The target is a TIR domain-containing protein from Brassicaceae.

Target sequence: MLAISSTKVETGPEVFINFRGAELRTNFVSHLHAELKLQGINAFIDTDEDAGEKLENLFRRIEESRVALAILSSRYTESRWCLDELVRIKECVDRCTLWVIPILYKLKPATVKKLEGDFGDKLWNLWRQRGHHRGDTIIKWDAALQDVAARSLMVLEEHRDYCTIVHFS

Starting binder: MKKISKGMVKNLKKFIKGEKPKAISDDDGVIDFDDDSEEEIKEFVKALKEVLNSPRFQKKFKKR

Structure prediction before any mutation:
Amino acid sequence: MLAISSTKVETGPEVFINFRGAELRTNFVSHLHAELKLQGINAFIDTDEDAGEKLENLFRRIEESRVALAILSSRYTESRWCLDELVRIKECVDRCTLWVIPILYKLKPATVKKLEGDFGDKLWNLWRQRGHHRGDTIIKWDAALQDVAARSLMVLEEHRDYCTIVHFS
Amino acid sequence: MKKISKGMVKNLKKFIKGEKPKAISDDDGVIDFDDDSEEEIKEFVKALKEVLNSPRFQKKFKKR
């Protein structure tokens, strides 16, 4: 596998899997992760989404990754951690250091776009629990959901390569 | 509900060929993997592996 030009330098995981563990860990994601490992792909999966100290390590893992599989499912919006990871994933995608592949697991794109049903209700519940001091958190969560879902289950188009426009100093 | 895992595999193969991926419409974007869909997962992972190993991907996301 190690056909990556930088085989001389060990890096973080190639693939970061962002998902709601309470919903998917023992079924779809466990099978996906096992197959990735069988094929020699270094994939990171966090089986425990708790603890604030771990969140900083997860952000670093996202920044070290080349691909993020963002698995959006009906209970995804129960987890502030999933949403915070998604915001960081979007930031990396905007900086052209990471490809995101959205996977809508038993979830319609319209449900995400319109924040319908349980998916939207749980997002609003998280927002209401924050209090009135930080409105930009919900804006960032929503923007990340909309942007990642709109990428249509596929990576960025090669010919619209805004990732070659490096940061302008 | 439509199975879109094959669409995902096709889009990954388009990337390798330098072709534009096809977006999946709002009406079709449900992935219905169950525990018995190991073959679909294997196809997806194989396609992803081909992308990760492709010269186009490695040049685009080369680490310094």
């Amino acid at each position: 596998m190690l056909a990556i030009s930088s085989t001389k330098v060990e890096t973080g995981p190639e693939v970061f899997i962002n998902f709601r563990g309470a919903e998917l860990r023992t079924n779809f994601v466990s099978h996906l992760h096992a197959e990735l490992k069988l094929q020699g792909i270094n994939a990171f999966i966090d089986t425990d989404e708790d603890a604030g100290e771990k969140l900083e390590n997860l952000f670093r893992r996202i920044e070290e990754s080349r691909v993020a599989l963002a698995i959006l499912s009906s209970r995804y919006t129960e987890s502030r951690w999933c949403l915070d990871e998604l915001v960081r994933i979007k930031e990396c995608v905007d900086r052209c250091t990471l490809w995101v592949i959205p996977i809508l697991y038993k979830l319609k794109p319209a449900t995400v776009k319109k924040l319908e049903g349980d998916f939207g209700d749980k997002l609003w519940n998280l927002w209401r629990q924050r209090g009135h001091h930080r409105g930009d958190t919900i804006i960032k969560w929503d923007a990340a959901l909309q942007d990642v879902a709109a990428r249509s289950l596929m990576v960025l188009e090669e010919h619209r390569d805004y990732c070659t426009i490096v940061h302008f100093s | 509900m439509k199975k879109i895992s094959k669409g995902m595999v096709k889009n990954l193969k388009k990337f390798i060929k330098g072709e534009k991926p096809k977006a999946i419409s709002d009406d079709d974007g449900v992935i219905d993997f169950d525990d018995d869909s190991e073959e679909e997962i294997k196809e997806f992972v194989k396609a992803l592996k081909e992308v990760l190993n492709s010269p186009r991907f490695q040049k685009k996301f080369k680490k310094r």

All structures and binding effects below were computed, and none has been checked by experiment.

## Variant 1: D32I/L52M/K62P

In the starting binder, strand residue D32 formed a salt bridge with target K106, L52 in helix 2 packed against target I41, and loop residue K62 had no consistent partner. The D32I/L52M/K62P variant was predicted to gain affinity and became the incumbent.

The binder shifted, bringing I32 onto target P109 and M52 onto target E14, V15 and V67, while P62 only grazed target R66. Binder F33 gained a backbone hydrogen bond with target L104. Better strand pairing and methionine's longer reach may have helped, but no single replacement could be credited.

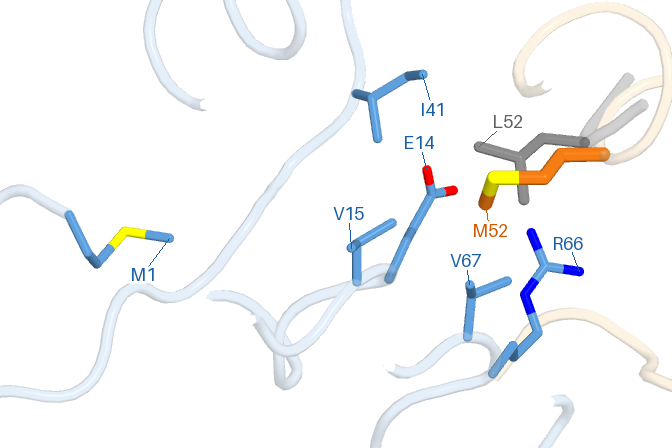
L52M near target E14, V15, I41 and V67, with the old side chain gray, the new one orange and target residues blue. Each close-up shows one of several predicted models, with close polar atoms joined by dashes; some don't hold up in repeat predictions, and the text doesn't count them.

## Variant 2: P21I/L48V/F57Y

Loop residue P21 lay against target M154 and E157, L48 in helix 2 skimmed a hydrophobic patch including target W99 and I101, and F57 in helix 3 packed on target R66, V67 and W99. The binder bearing P21I/L48V/F57Y was predicted to stick about as well as the incumbent, which stayed.

The pose moved. I21 found no lasting partner, V48 only brushed target I101, and Y57 kept target V67 and W99 but lost R66. The replacements could have been individually neutral or could have offset one another.

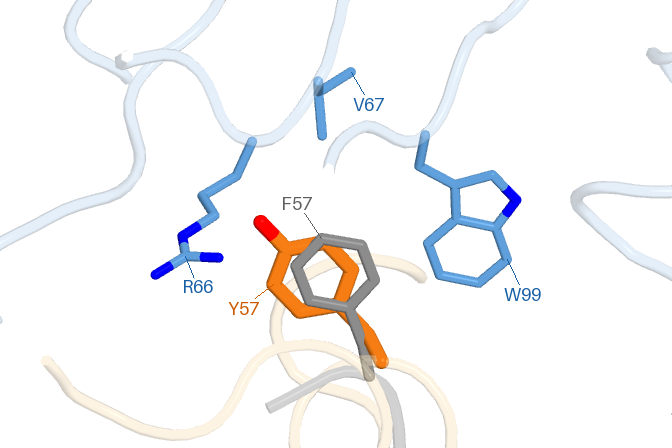
F57Y beside target R66, V67 and W99.

## Variant 3: P21I

This time P21, resting on target M154 and E157, was replaced alone. Relative to the incumbent, P21I made the predicted interaction stronger, and it was carried forward.

In a shifted pose, I21 packed on target L153 and E157, and its backbone hydrogen-bonded to E157. Binder L12, D27 and V30 also gained packing on target W99, P109 and P102, respectively. Replacing proline frees a backbone NH and relaxes the loop, which plausibly let it settle. That apparently depended on context, since the same isoleucine had found no partner in variant 2.

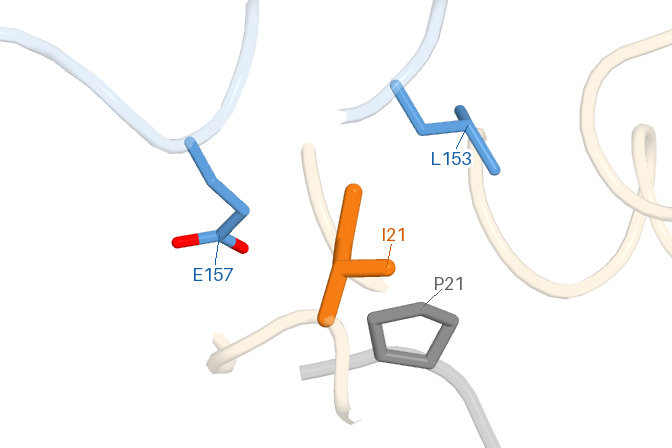
P21I beside target L153 and E157, with the old binder laid onto the new pose.

## Variant 4: G29F/D35N/K60L

The binder was altered by G29F/D35N/K60L. In its loops, G29 had sat lightly against target P102, S152 and L153, and D35 against target F28, Y105 and K106. K60 in helix 3 had packed on target L156. The modelled grip loosened, so the incumbent stayed.

F29 packed on target A150, L153 and M154, with a backbone hydrogen bond to S152. N35 remained peripheral, and L60 moved to target H159. Binder F61 lost target V155, and binder R56 approached the like-charged target R160. These changes may have outweighed the added packing.

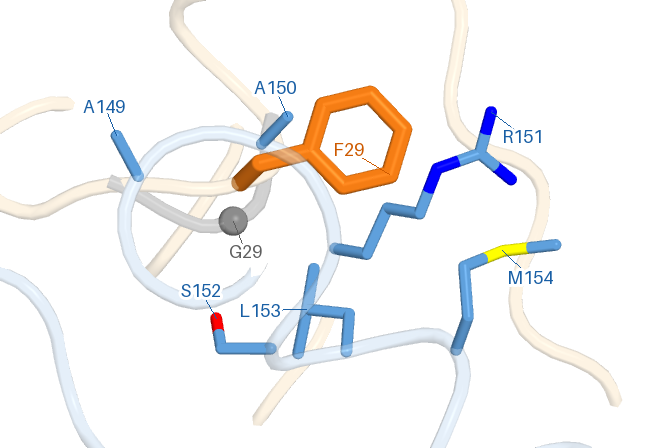
G29F beside target A150, S152, L153 and M154.

## Variant 5: D27E/G29F/D34E

Loop residue D27 packed on target P109 and formed a salt bridge with target K113. G29 grazed the surface around target S152, and D34 grazed target K106. When D27E/G29F/D34E was introduced, the complex was predicted to be weaker.

E27 lost the salt bridge despite keeping its charge, suggesting that side-chain length mattered. F29 packed on target A149, A150 and L153, and E34 stayed marginal. Target E157 also lost its bonds to binder I21 and R56. The cost could not be assigned to one replacement.

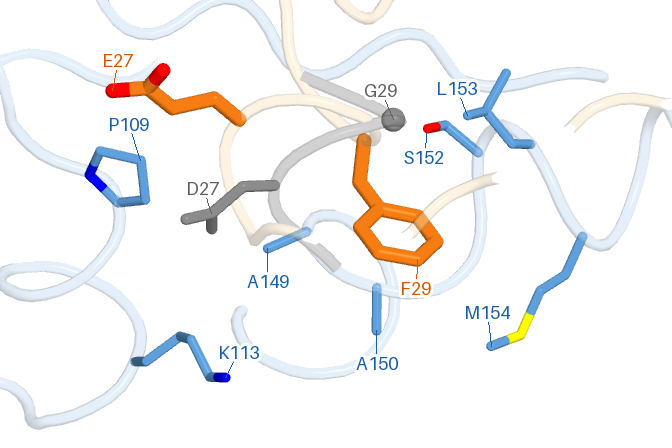
G29F and D27E with target P109, K113, A149, A150 and L153.

## Variant 6: K60L

K60, which lay against target L156, was now changed by itself. The K60L variant was expected to lose affinity.

L60 packed on target L156 and R160, but the hydrogen bonds from binder I21 to target E157 and from binder K49 to the side chain of target Q39 disappeared. As in variant 4, binder R56 came close to target R160. Leucine may have repositioned helix 3 enough to bring those positive charges together.

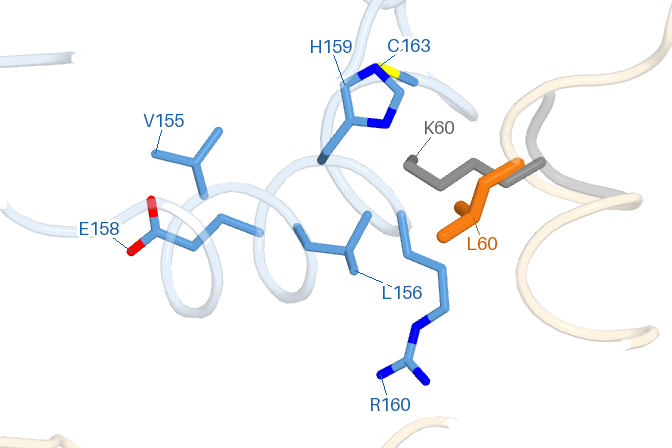
K60L beside target L156, H159 and R160.

## Variant 7: I32T

Strand residue I32 packed against target P109. The binder bearing I32T was predicted to stick worse than the incumbent.

T32 left P109 and only brushed target L104. Binder D27 also lost its packing on P109, and binder I21 came off target E157. Threonine keeps isoleucine's strand-friendly branching but is smaller and more polar, so it probably covered the nonpolar proline ring less well.

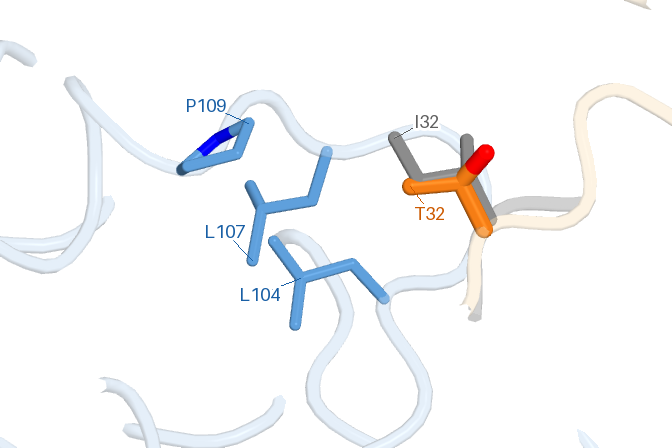
I32T beside target L104, L107 and P109.

## Variant 8: I21M/I24L/F44Y

I21 held target L153 and E157, fellow loop residue I24 grazed target L153, and F44 in helix 2 nestled among target L32, L69, I101 and I103. Relative to the incumbent, I21M/I24L/F44Y made the predicted interaction much weaker.

M21 kept only faint contact with target L156 and E157, L24 had no regular partner, and Y44 retained just target I103. A hydroxyl is costly to bury among aliphatic side chains, which made F44Y a plausible culprit, although the loop replacements could also have contributed.

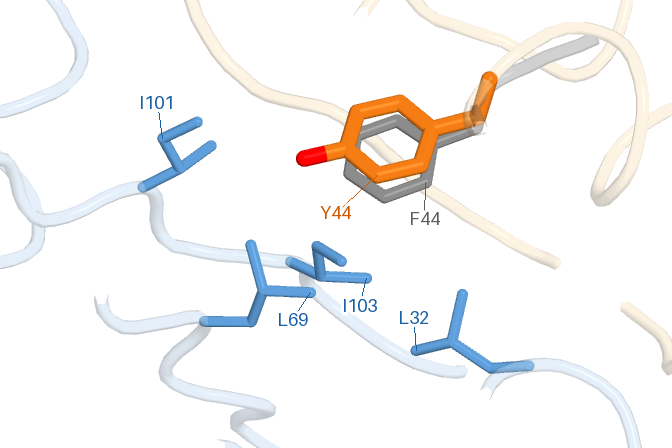
F44Y among target L32, L69, I101 and I103.

## Variant 9: G29F

The binder was altered by G29F alone, at the loop glycine that skimmed target P102, S152 and L153. Its predicted grip was thereby loosened.

F29 packed on target A150, L153 and M154, while binder F61 lost target V155. Every variant carrying F29 had added local packing yet fared worse. The contacts did not fully explain this, but the loop may have needed glycine's flexibility or small size.

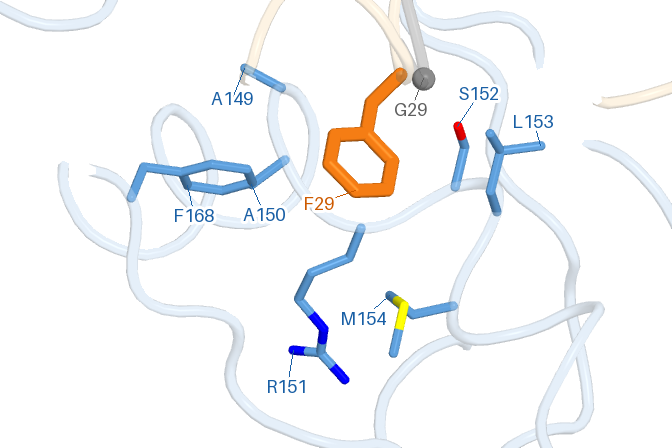
G29F beside target A150, L153 and M154.

## Variant 10: F61W

F61, in the loop after helix 3, packed on target R66, T97, L98, W99 and V155. With F61W introduced, the modelled complex was weaker.

W61 kept most of those partners, traded target V155 for L156 and made a backbone hydrogen bond to target R66. However, binder K60 lost target L156, and binder I21 and D27 lost interactions with target E157 and P109. The larger ring probably crowded a site that phenylalanine already filled.

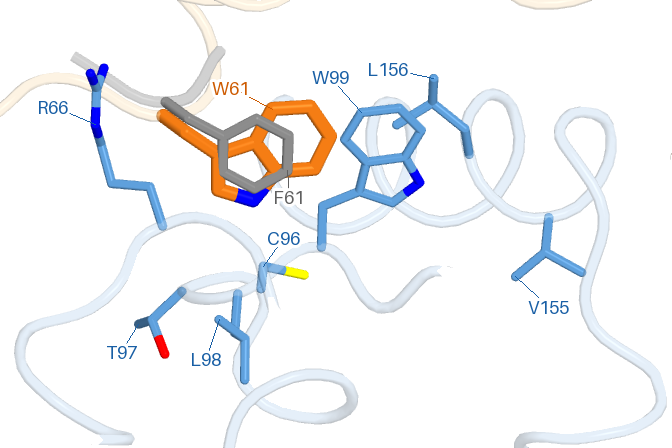
F61W among target R66, T97, L98, W99, V155 and L156.

## Variant 11: I21L/I31R/L48I

I21 engaged target L153 and E157. Strand residue I31 packed on target I103 and paired its backbone with target P102 and L104, while L48 rested on target W99. The I21L/I31R/L48I variant was predicted to lose affinity.

L21 packed on target L153 and V155 without the E157 hydrogen bond. R31 kept target I103 and L104 but lost the P102 pairing, and I48 moved to target L69 and I101. A charge on this nonpolar strand edge may have been unfavorable, though its effect was not isolated.

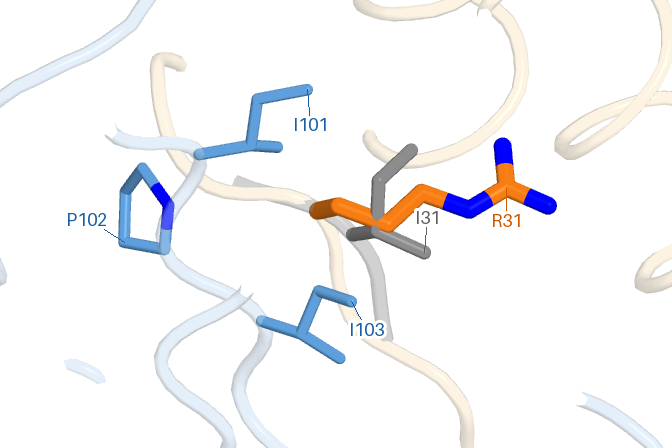
I31R beside target I101, P102 and I103.

## Variant 12: K42R

K42 in helix 2 lay against target E35. The binder bearing K42R was expected to stick about as well as the incumbent, and the replacement was not kept.

R42 packed on the same glutamate, with no other contacts changing. Both side chains are long and positive, so they probably served equally well.

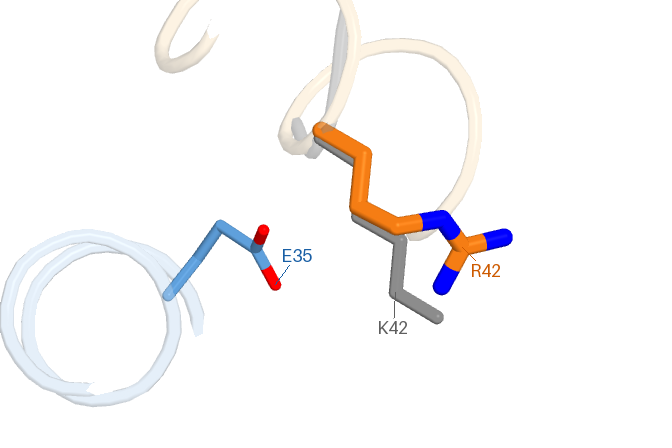
K42R beside target E35.

## Variant 13: K20Y

Loop residue K20 made only glancing contact with target E157. Relative to the incumbent, K20Y made the computed interaction weaker.

Y20 packed on target V155 and E157, but binder I21 lost both its packing and its hydrogen bond there, and binder D27 slipped off target P109. The tyrosine seemed to compete with its neighbor for E157, while also removing a positive charge near that acid.

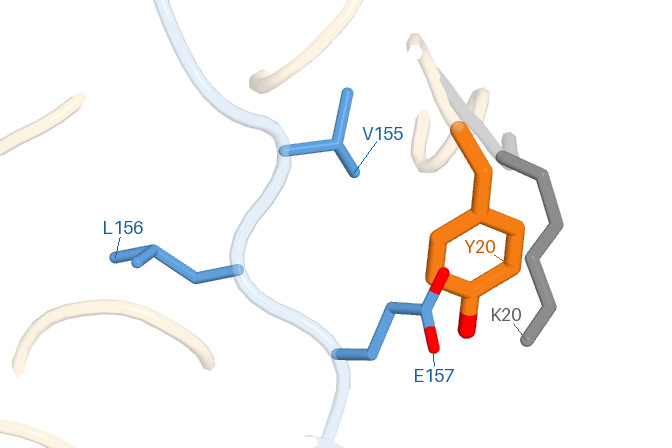
K20Y beside target V155, L156 and E157.

## Variant 14: L12I

The binder was altered by L12I in helix 1, where the leucine had packed on target W99. Its grip was predicted to loosen.

I12 contacted target L153 instead, and binder N11, D27 and V30 lost packing on target L153, P109 and P102, respectively. Isoleucine branches closer to the backbone and favors helices less, so it may have been poorly shaped to reach the tryptophan.

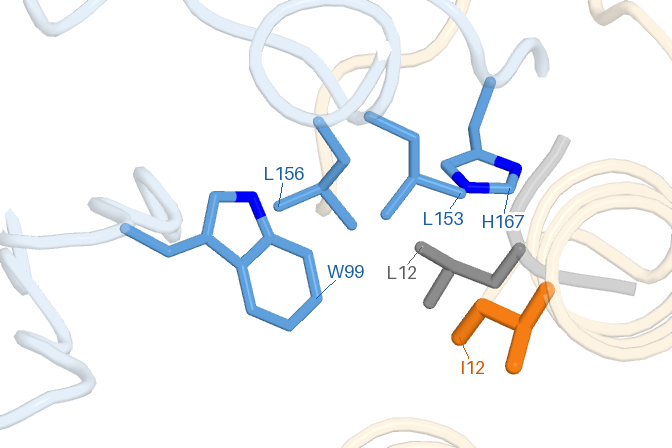
L12I between target W99 and L153.

## Variant 15: I24P/I32G/D36F

I24 grazed target L153, and I32 covered target P109. Loop residue D36 packed on target F28 and Y105 and hydrogen-bonded to the latter. When I24P/I32G/D36F was introduced, the predicted complex was far weaker.

P24 packed on target S152 and M154, G32 lost target P109, and F36 lay on target N27, F28 and H31 without the Y105 bond. Binder V30 also lost target P102 and A149. Glycine offers no side chain and supports strands poorly, so I32G likely contributed, in line with I32T, but its share was unknown.

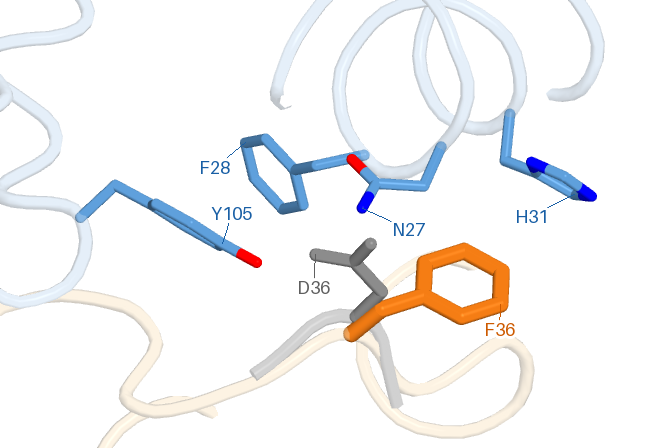
D36F with target N27, F28, H31 and Y105.

## Variant 16: I21Q/D26Y/P62F

I21 held target L153 and E157. In other loop positions, D26 brushed target K113 and A149, and P62 brushed target R66. The I21Q/D26Y/P62F variant was expected to lose affinity.

Q21 retained only light contact, while Y26 packed on target P109, K113 and A149. F62 packed on target R66, which binder F61 lost, and binder K63 lost its salt bridge with target E14. The new aromatic contacts apparently failed to make up for those losses.

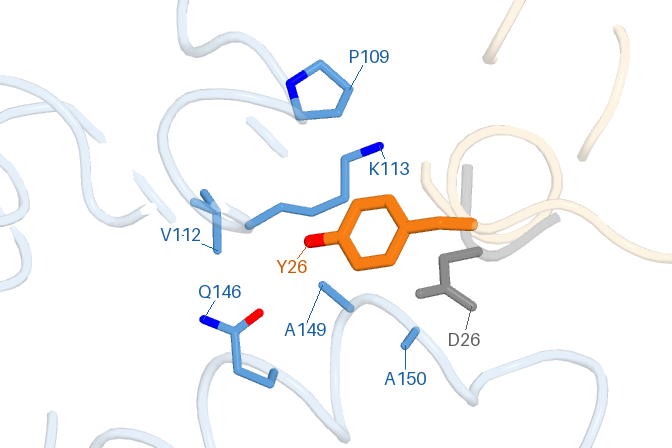
D26Y beside target P109, K113 and A149.

## The final design and what the target wants

The best design was variant 3, which carried P21I/D32I/L52M/K62P. It was predicted to bind far better than the starting binder, with a confidently modelled interface.

Final binder: MKKISKGMVKNLKKFIKGEKIKAISDDDGVIIFDDDSEEEIKEFVKALKEVMNSPRFQKKFPKR

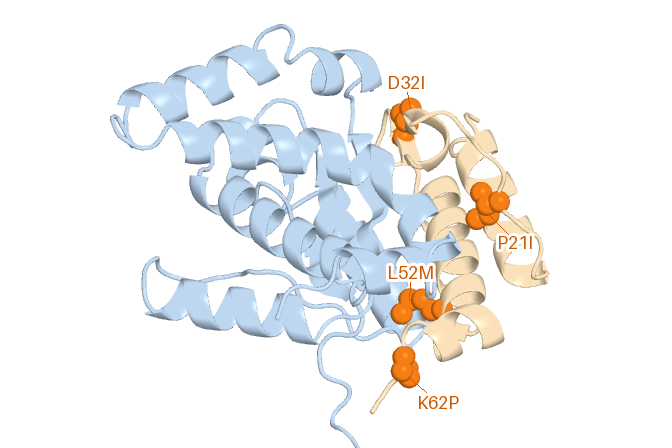
The final complex, with the target pale blue, the binder pale orange and side chains that differ from the start as orange spheres.

The predictions favored a binder strand paired through I31 and F33 with the backbone of target P102, L104 and K106, with nonpolar I32 covering target P109. Helix 2 supplied a hydrophobic face, with I41 on target F28 and L32, F44 among target L32, L69, I101 and I103, and M52 reaching target V15 and V67. Binder L12, L48, V51, F57 and F61 surrounded target W99, and single replacements supported leucine at 12 and phenylalanine at 61.

Around that core, the models favored binder I21 against target L153 and E157, glycine at 29, lysine at 20 and 60, and either lysine or arginine at 42. Binder D27 and D36 provided short acidic partners for target K113 and Y105, though neither was tested alone.

The predictions argued against extra aromatic bulk at binder positions 20, 29 and 61, against smaller side chains at 32 and, less certainly, against polar groups at 31 and 44. Added local packing often came with lost contacts elsewhere, so the favored side chains were those that fit without unseating the rest of the interface.